Redesigning a nanobody against a Sphingobacterium VOC family protein

The target was a VOC family protein from Sphingobacterium.

Target sequence: MKLDPIVAVQDVQKSAVWYERLLNLHNSHGGENFAVLQDSSGETIICLHQWAEHHHPSMENPDLAHGNGLILYFKTKDYQGIYDTAKEMQIKMIEDLHRNMNSKKMEFSFYDLDGYYISITEDHNYEG

Starting nanobody, numbered sequentially rather than by an antibody scheme: QVQLVESGGGLVQPGGSLRLSCAASGFIFSLTLFGWYRQAPGKQRELVARFAVKVKPKYADSVKGRFTISGDNAKNTVYLQMNSLKPEDTAVYYCNADRLVDVLDGEDTNYWGQGTQVTVSS

Predicted starting complex, target first:
């Protein structure tokens, strides 16, 4: 089983470029209203969808809290490179680069262009 | 003050080439999504190409292999090299700039140039 997260965004093409630059992803295809962002191995990492497009109930009301209770938790071997890119992009950190007390791994966090909460963390397994 | 100034349009024969320039001021070039759009008479404005620093450019299918978008950070300028021009490429070409660091709901992140006419006719 594999999860392809699909998040609703105001500007699919702008958000796709932001994610491509920050996370070294590629928008493999999609019209103006949908994007599929893949890593260098071709794995789908996140998809972007226009609000109110195609009558999906979860995509119809942009005035509700975006992803309240959801963390987009990206584990990567290149967390430092992504951090440096985020600083070049002048992304405002919610939690600056630090070692998480529970996982003992480096991490940092910020919001995407649409207010979804992102945490970038050093690649690890959930071993407890 | 932000400003986008297009240049390089004109009249050209089928099969010819033109290079459009968009001089951008008031933007941080590396934090801006640039695009070329075009609008032919009686048609809706359509994307031609998008450029951002360190991101692979995107092209409309109708121009792939013929048009190339590029940027020069030192000159704050985005270019559209248009080769093998066809009559159907006739349109007003607009430069677009959108700031990658702004927030939701229609804040002034998106700006348009005044356009430059490209006419492909014998």

Every structure and every effect on binding described here was computed, not measured.

The first step was Val55→Gly + Asp105→Ala. In the binder's CDR2, Val55 rested against Val17, Glu20 and Arg21 of a target helix, while Asp105 in CDR3 had no stable partner. After these changes, the binder was predicted to hold the target more loosely than the starting design, which remained the incumbent, or best design so far. Neither new residue made a lasting contact, and the pose shifted. Losing the valine's packing was the likelier cause, though it was not tested alone.

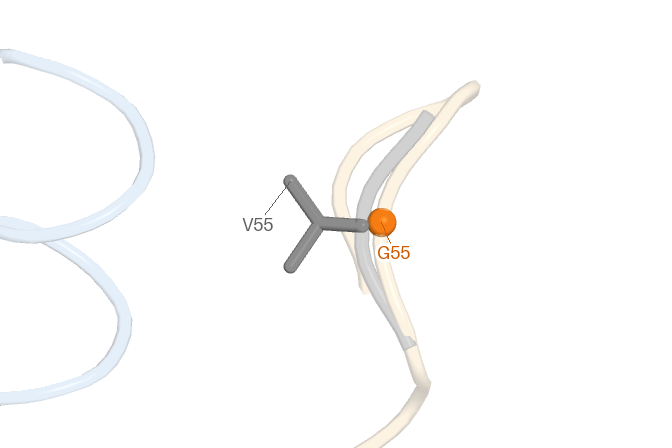
Val55→Gly, with the old binder laid onto the new pose; in close-ups, old side chains are gray, new ones orange and any target residues blue. Dashes in these pictures mark polar contacts in a single prediction; the description keeps to bonds found in a majority of the models.

Next came Asp102→Leu + Val103→Pro, at CDR3 positions that only grazed target Leu113. Of the incumbent and this variant, the better predicted binder was the variant, and both changes were kept. Leu102 packed against target Leu113, while Pro103 still only brushed it. Leucine probably suited that nonpolar neighbor better than a carboxylate, and proline may have stiffened the loop.

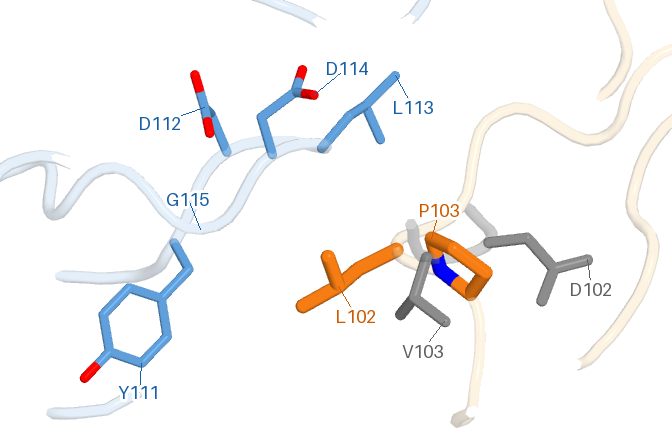
Asp102→Leu + Val103→Pro beside target residues Tyr111 to Gly115.

The third step was Arg99→Asp + Val101→Thr. Arg99 had a backbone hydrogen bond to target Lys14, and Val101 lay at the edge of target Lys14 and Leu113. I'd call the pair a predicted winner, and it was carried forward. Asp99 kept the bond, Thr101 met target Gln90, and Leu104 settled against target Gln10 and Asp11. Leu102 traded its packing for a backbone bond to target Lys14. Reversing a positive charge near that lysine may have helped, as may giving the glutamine a polar neighbor.

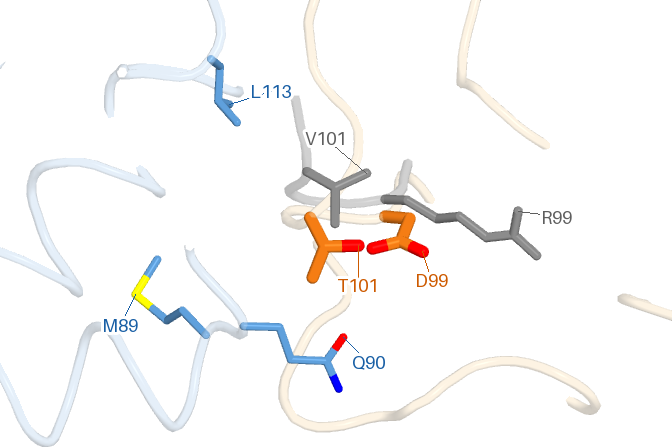
Arg99→Asp + Val101→Thr, with target Met89, Gln90 and Leu113.

Lys54→Pro + Asp99→Ala replaced a CDR2 lysine salt-bridged to target Glu88 and the aspartate bonded through backbone to target Lys14. Afterward, the binder was expected to grip far more loosely than the incumbent. Pro54 lay against target Arg21 and Ala99 kept the backbone bond, but the salt bridge vanished, as did another from binder Arg50 to target Glu32. Lost charge pairing or a loop constrained by proline could have been responsible.

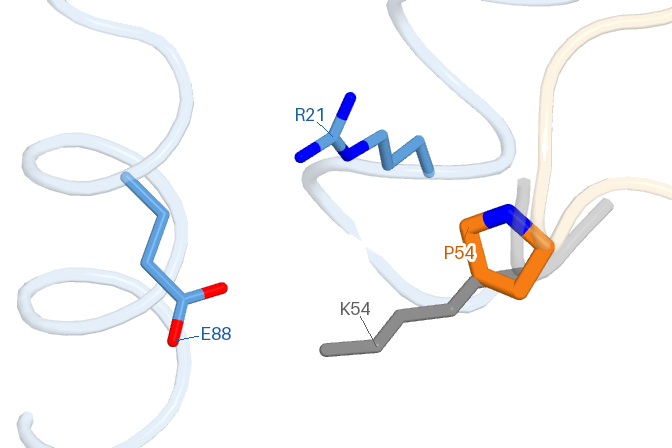
Lys54→Pro, with target Arg21 and Glu88.

The fifth step was Lys58→Asn + Gly106→His. Lys58 hydrogen-bonded to target Gln13, and Gly106 had a backbone bond to target Gln10. Of the two designs, the incumbent was by far the better predicted binder. Both bonds disappeared, along with the Arg50 salt bridge. Asparagine was perhaps too short to reach, and histidine may have disturbed a turn suited to glycine.

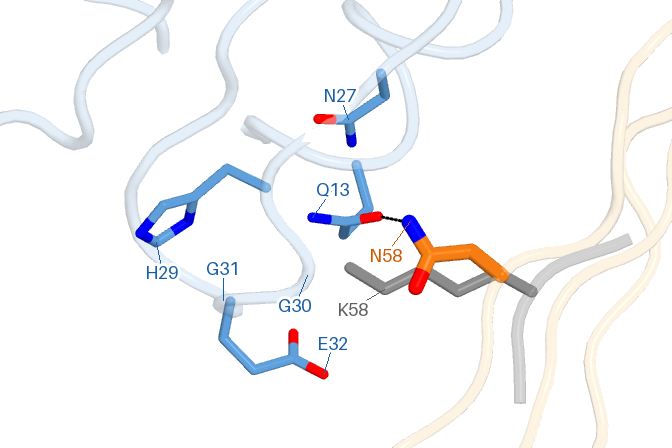
Lys58→Asn, with target Gln13, Asn27 and His29 to Glu32.

Leu31→Tyr + Val55→Lys altered the CDR1 leucine lying on target Met89 and Gln90, and the valine on the target helix. I'd call this a heavy loser for predicted binding. The variant could not be placed reliably, so no contacts explained the result, although either larger side chain might have crowded its site.

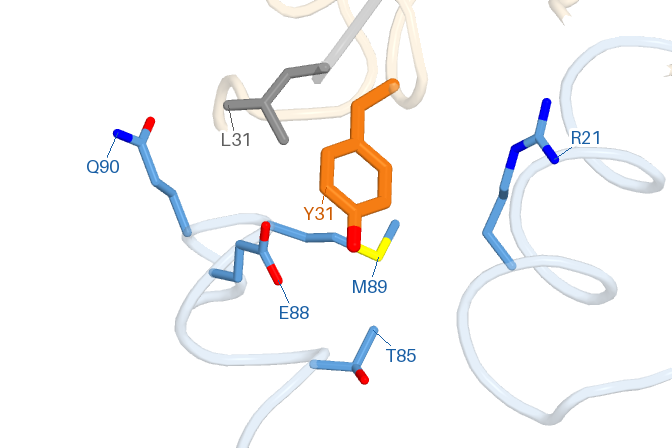
Leu31→Tyr, with target Arg21, Thr85, Glu88, Met89 and Gln90.

The seventh step was Asp98→Ile + Leu100→Lys. Asp98 formed a salt bridge with target Lys14 while sitting near the like charge of target Asp11, and Leu100 leaned on target Lys14 and Val17. With both changed, the modelled hold was far looser than the incumbent's. No trustworthy pose emerged. Removing an acid and adding a lysine beside the target's own lysine may have caused repulsion and sacrificed nonpolar packing.

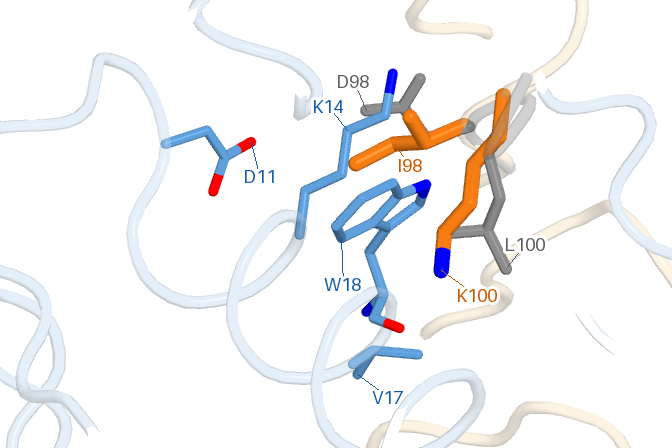
Asp98→Ile + Leu100→Lys laid onto the earlier pose, with target Asp11, Lys14, Val17 and Trp18.

Thr109→Arg changed a single CDR3 residue, which hydrogen-bonded to target Lys14. Between incumbent and variant, the prediction strongly favored the incumbent. Arg109 found no steady partner, probably because a long, positive side chain could not replace a small hydroxyl-bearing one next to lysine.

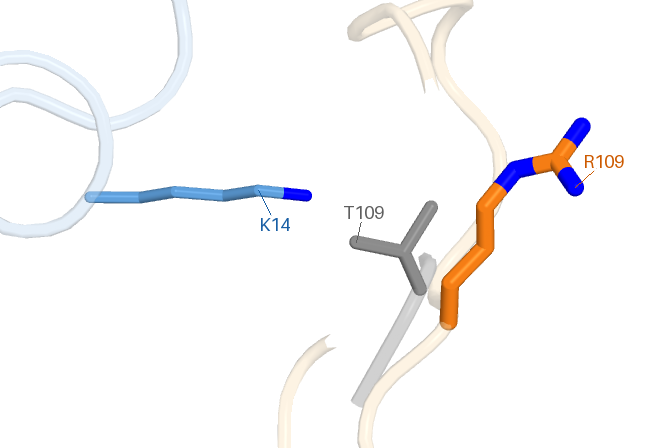
Thr109→Arg, with target Lys14.

The ninth step, Val55→Tyr + Leu100→Met, changed two residues that both touched target Val17. I'd call it a loser by a wide computed margin. The binding position became uncertain, leaving no contacts to interpret. The helix surface may have lacked room for tyrosine, or fitted flexible methionine less well than leucine.

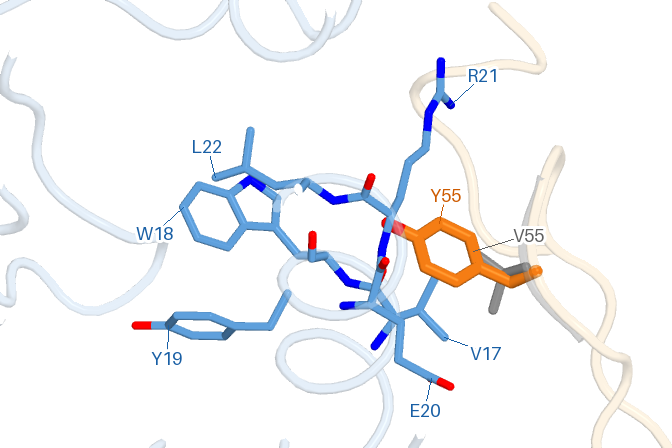
Val55→Tyr laid onto the earlier pose, with target residues Val17 to Leu22.

Lys56→Ser + Leu102→Phe followed. Lys56 only skimmed target His26, and Leu102 had its backbone bond to target Lys14. After this step, the binder was predicted to hold on far more loosely than the incumbent. Ser56 made no lasting contact, and Phe102 lost the bond, merely brushing target Lys14 and Leu113. The ring may have displaced the loop, though the serine's share was unknown.

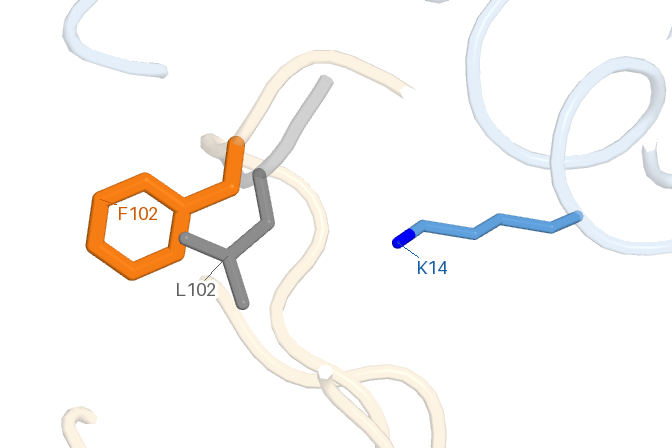
Leu102→Phe, with target Lys14.

The eleventh step was Leu104→Ser + Gly106→Asp. Leu104 touched target Gln10, Asp11, Lys14, Leu113 and Asp114 and shared a main-chain hydrogen bond with that Leu113, while Gly106 bonded to target Gln10. Of the two designs, neither was the clearly better predicted binder, so the incumbent stayed. Ser104 retained the main-chain bond and the packing on target Gln10 and Leu113. Asp106 had no stable contact, and binder Thr109 lost its bond. The changes might both have been harmless, or might have cancelled.

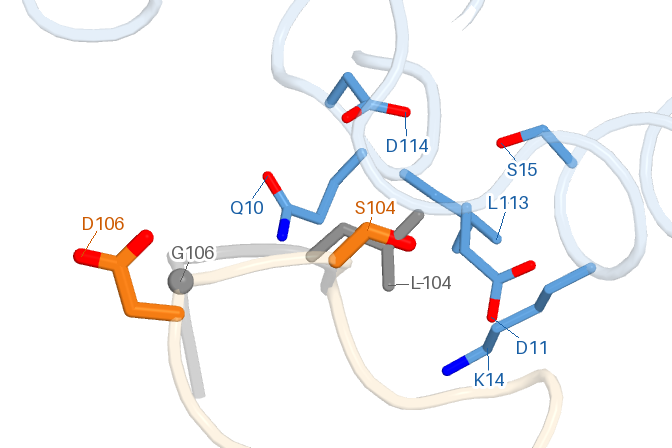
Leu104→Ser + Gly106→Asp, with target Gln10, Asp11, Lys14, Leu113 and Asp114.

Thr101→Leu replaced the threonine resting on target Gln90. I'd call it a major loser for predicted binding. Leu101 packed against target Met89 instead. That nonpolar pairing looked reasonable and did not explain so large a loss, but the site may have preferred a small, polar residue.

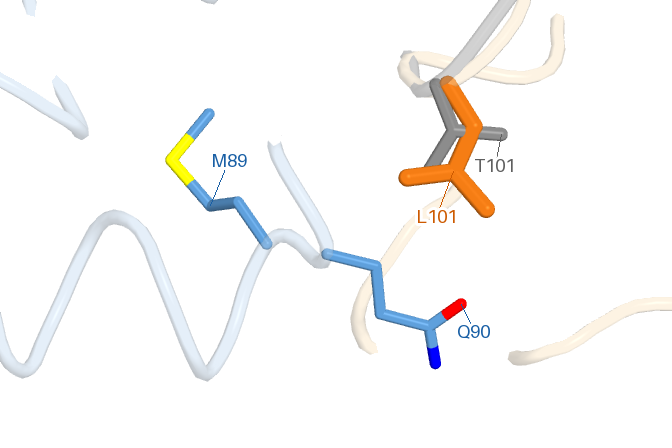
Thr101→Leu, with target Met89 and Gln90.

The thirteenth step, Gly106→Arg, changed only the glycine bonded to target Gln10. The resulting binder was expected to hold far more loosely than the incumbent. Arg106 had no steady partner, and although Leu104 gained a backbone bond to target Gln10, binder Leu102 and Thr109 both lost their bonds to target Lys14. Histidine and aspartate had also forfeited the glycine's contact, suggesting a loop shape that disfavored a side chain here.

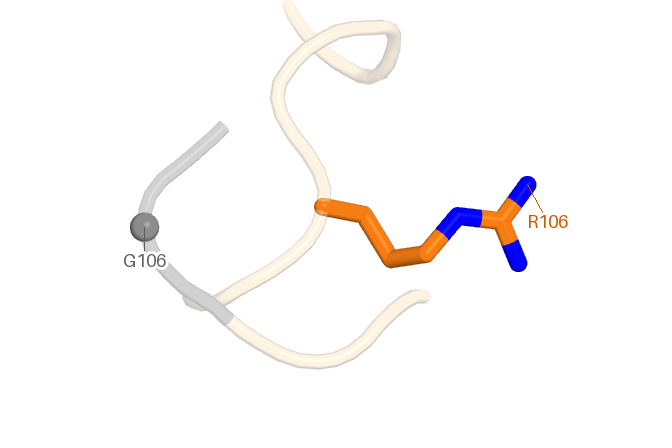
Gly106→Arg, with the old binder laid onto the new pose.

Leu104→Ser was then made alone, at the leucine spanning target Gln10, Asp11, Lys14, Leu113 and Asp114. Of the two, the better predicted binder was the variant, which became the incumbent. Ser104 touched only target Gln10 and Leu113 but preserved the main-chain bond. A small hydroxyl-bearing side chain probably suited these largely charged surroundings better than leucine. The result also implied that Gly106→Asp had offset this gain in the eleventh step.

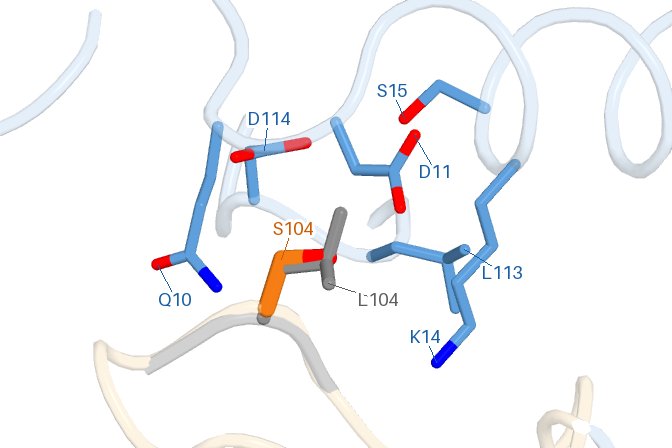
Leu104→Ser, with target Gln10, Asp11, Lys14, Ser15, Leu113 and Asp114.

The fifteenth step was Arg50→Leu + Asp98→Gln. Arg50 lay against target Gln13 and paired with target Glu32, while Asp98 paired with target Lys14. I'd call this neutral for predicted binding, and it was not kept. Leu50 still touched target Gln13, but both salt bridges went, as did the bonds from binder Gly106 and Thr109. Relief of repulsion from target Asp11, or new packing of binder Lys56 on target His26, may have compensated.

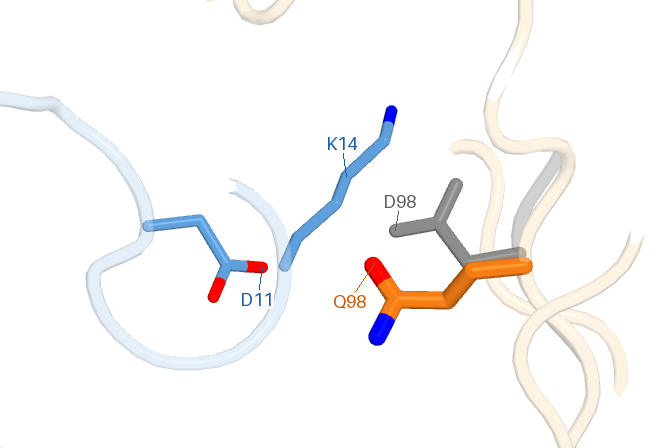
Asp98→Gln, with target Asp11 and Lys14.

Leu100→Gly removed a side chain lying on target Val17. Without it, the modelled grip was far looser than the incumbent's. No dependable pose was found, as with both earlier variants that changed this position. The leucine probably served as a nonpolar anchor, although glycine could also have slackened the loop.

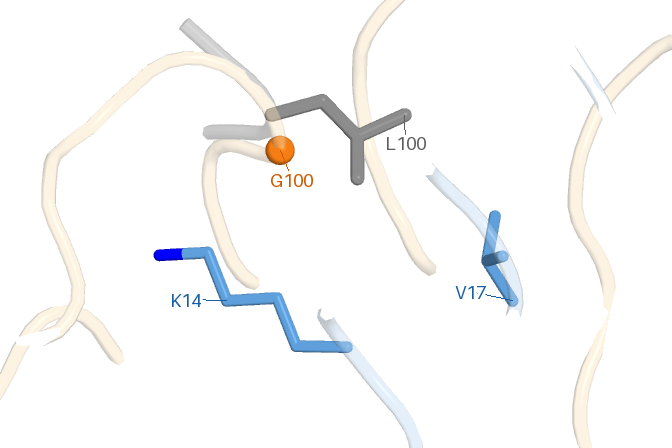
Leu100→Gly, with target Lys14 and Val17.

The seventeenth step was Asp99→Glu + Ser104→Ala. Asp99 had its backbone bond to target Lys14, and Ser104 engaged target Gln10 and Leu113. Of the two designs, the incumbent was much the better predicted binder. Glu99 kept its bond, but Ala104 lost steady contact, and binder Leu102 and Gly106 lost their backbone bonds. Either the missing hydroxyl or the longer acid may have rearranged CDR3.

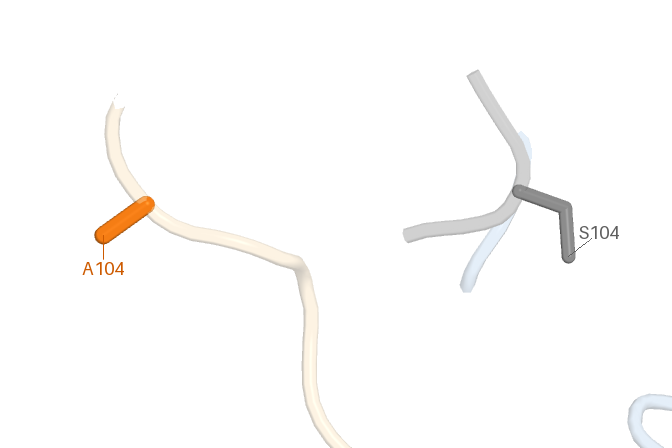
Ser104→Ala, with the old binder laid onto the new pose.

Ser104→Gly changed only the serine that touched target Gln10 and bonded to target Leu113. I'd call it a predicted loser. Gly104 merely grazed target Gln10, Asp11 and Lys14, and the backbone bonds from binder positions 104 and 106 were lost. Since leucine and serine had both supported those bonds, glycine may have left the loop too mobile.

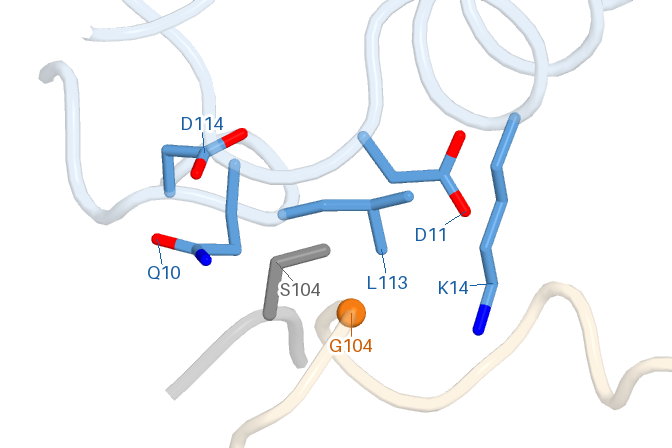
Ser104→Gly, with target Gln10, Asp11, Lys14, Leu113 and Asp114.

The best design overall carried Arg99→Asp + Val101→Thr + Asp102→Leu + Val103→Pro + Leu104→Ser, all in CDR3. It was predicted to bind far better than the starting nanobody, with moderate confidence in the modelled interface.

Final sequence: QVQLVESGGGLVQPGGSLRLSCAASGFIFSLTLFGWYRQAPGKQRELVARFAVKVKPKYADSVKGRFTISGDNAKNTVYLQMNSLKPEDTAVYYCNADDLTLPSDGEDTNYWGQGTQVTVSS

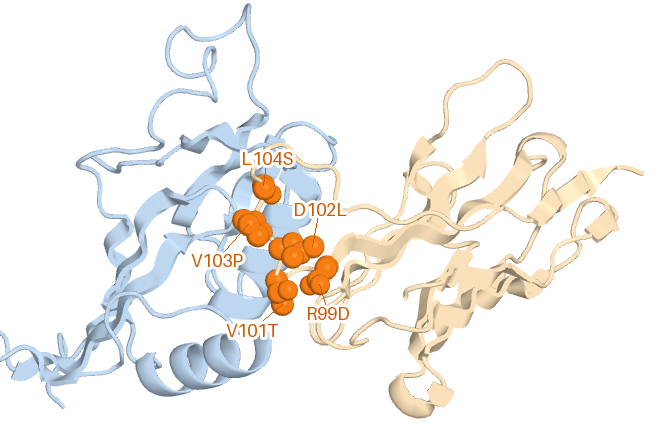
The final complex, with the target pale blue, the binder pale orange and side chains that differ from the start as orange spheres.

The predictions favored a binder that covered target Val17 with aliphatic side chains, most clearly Leu100 and probably Val55, and surrounded target Lys14 with hydrogen bonds from Thr109 and the backbone around positions 99 and 102. They preferred small polar residues at binder positions 101 and 104, threonine against target Gln90 and serine against target Gln10 and Leu113, with glycine at binder position 106. The binder's Asp99, Leu102 and Pro103 arrived in favorable pairs, and its Leu31, Lys54 and Lys58 seemed worth keeping, but none was tested alone. The salt bridges from binder Arg50 and Asp98 appeared replaceable, at least together.

The changes to avoid, on these predictions, were new positive charges in CDR3 near target Lys14, bulkier residues at binder positions 101 and 106 and perhaps 55 and 102, and glycine at binder positions 100 and 104.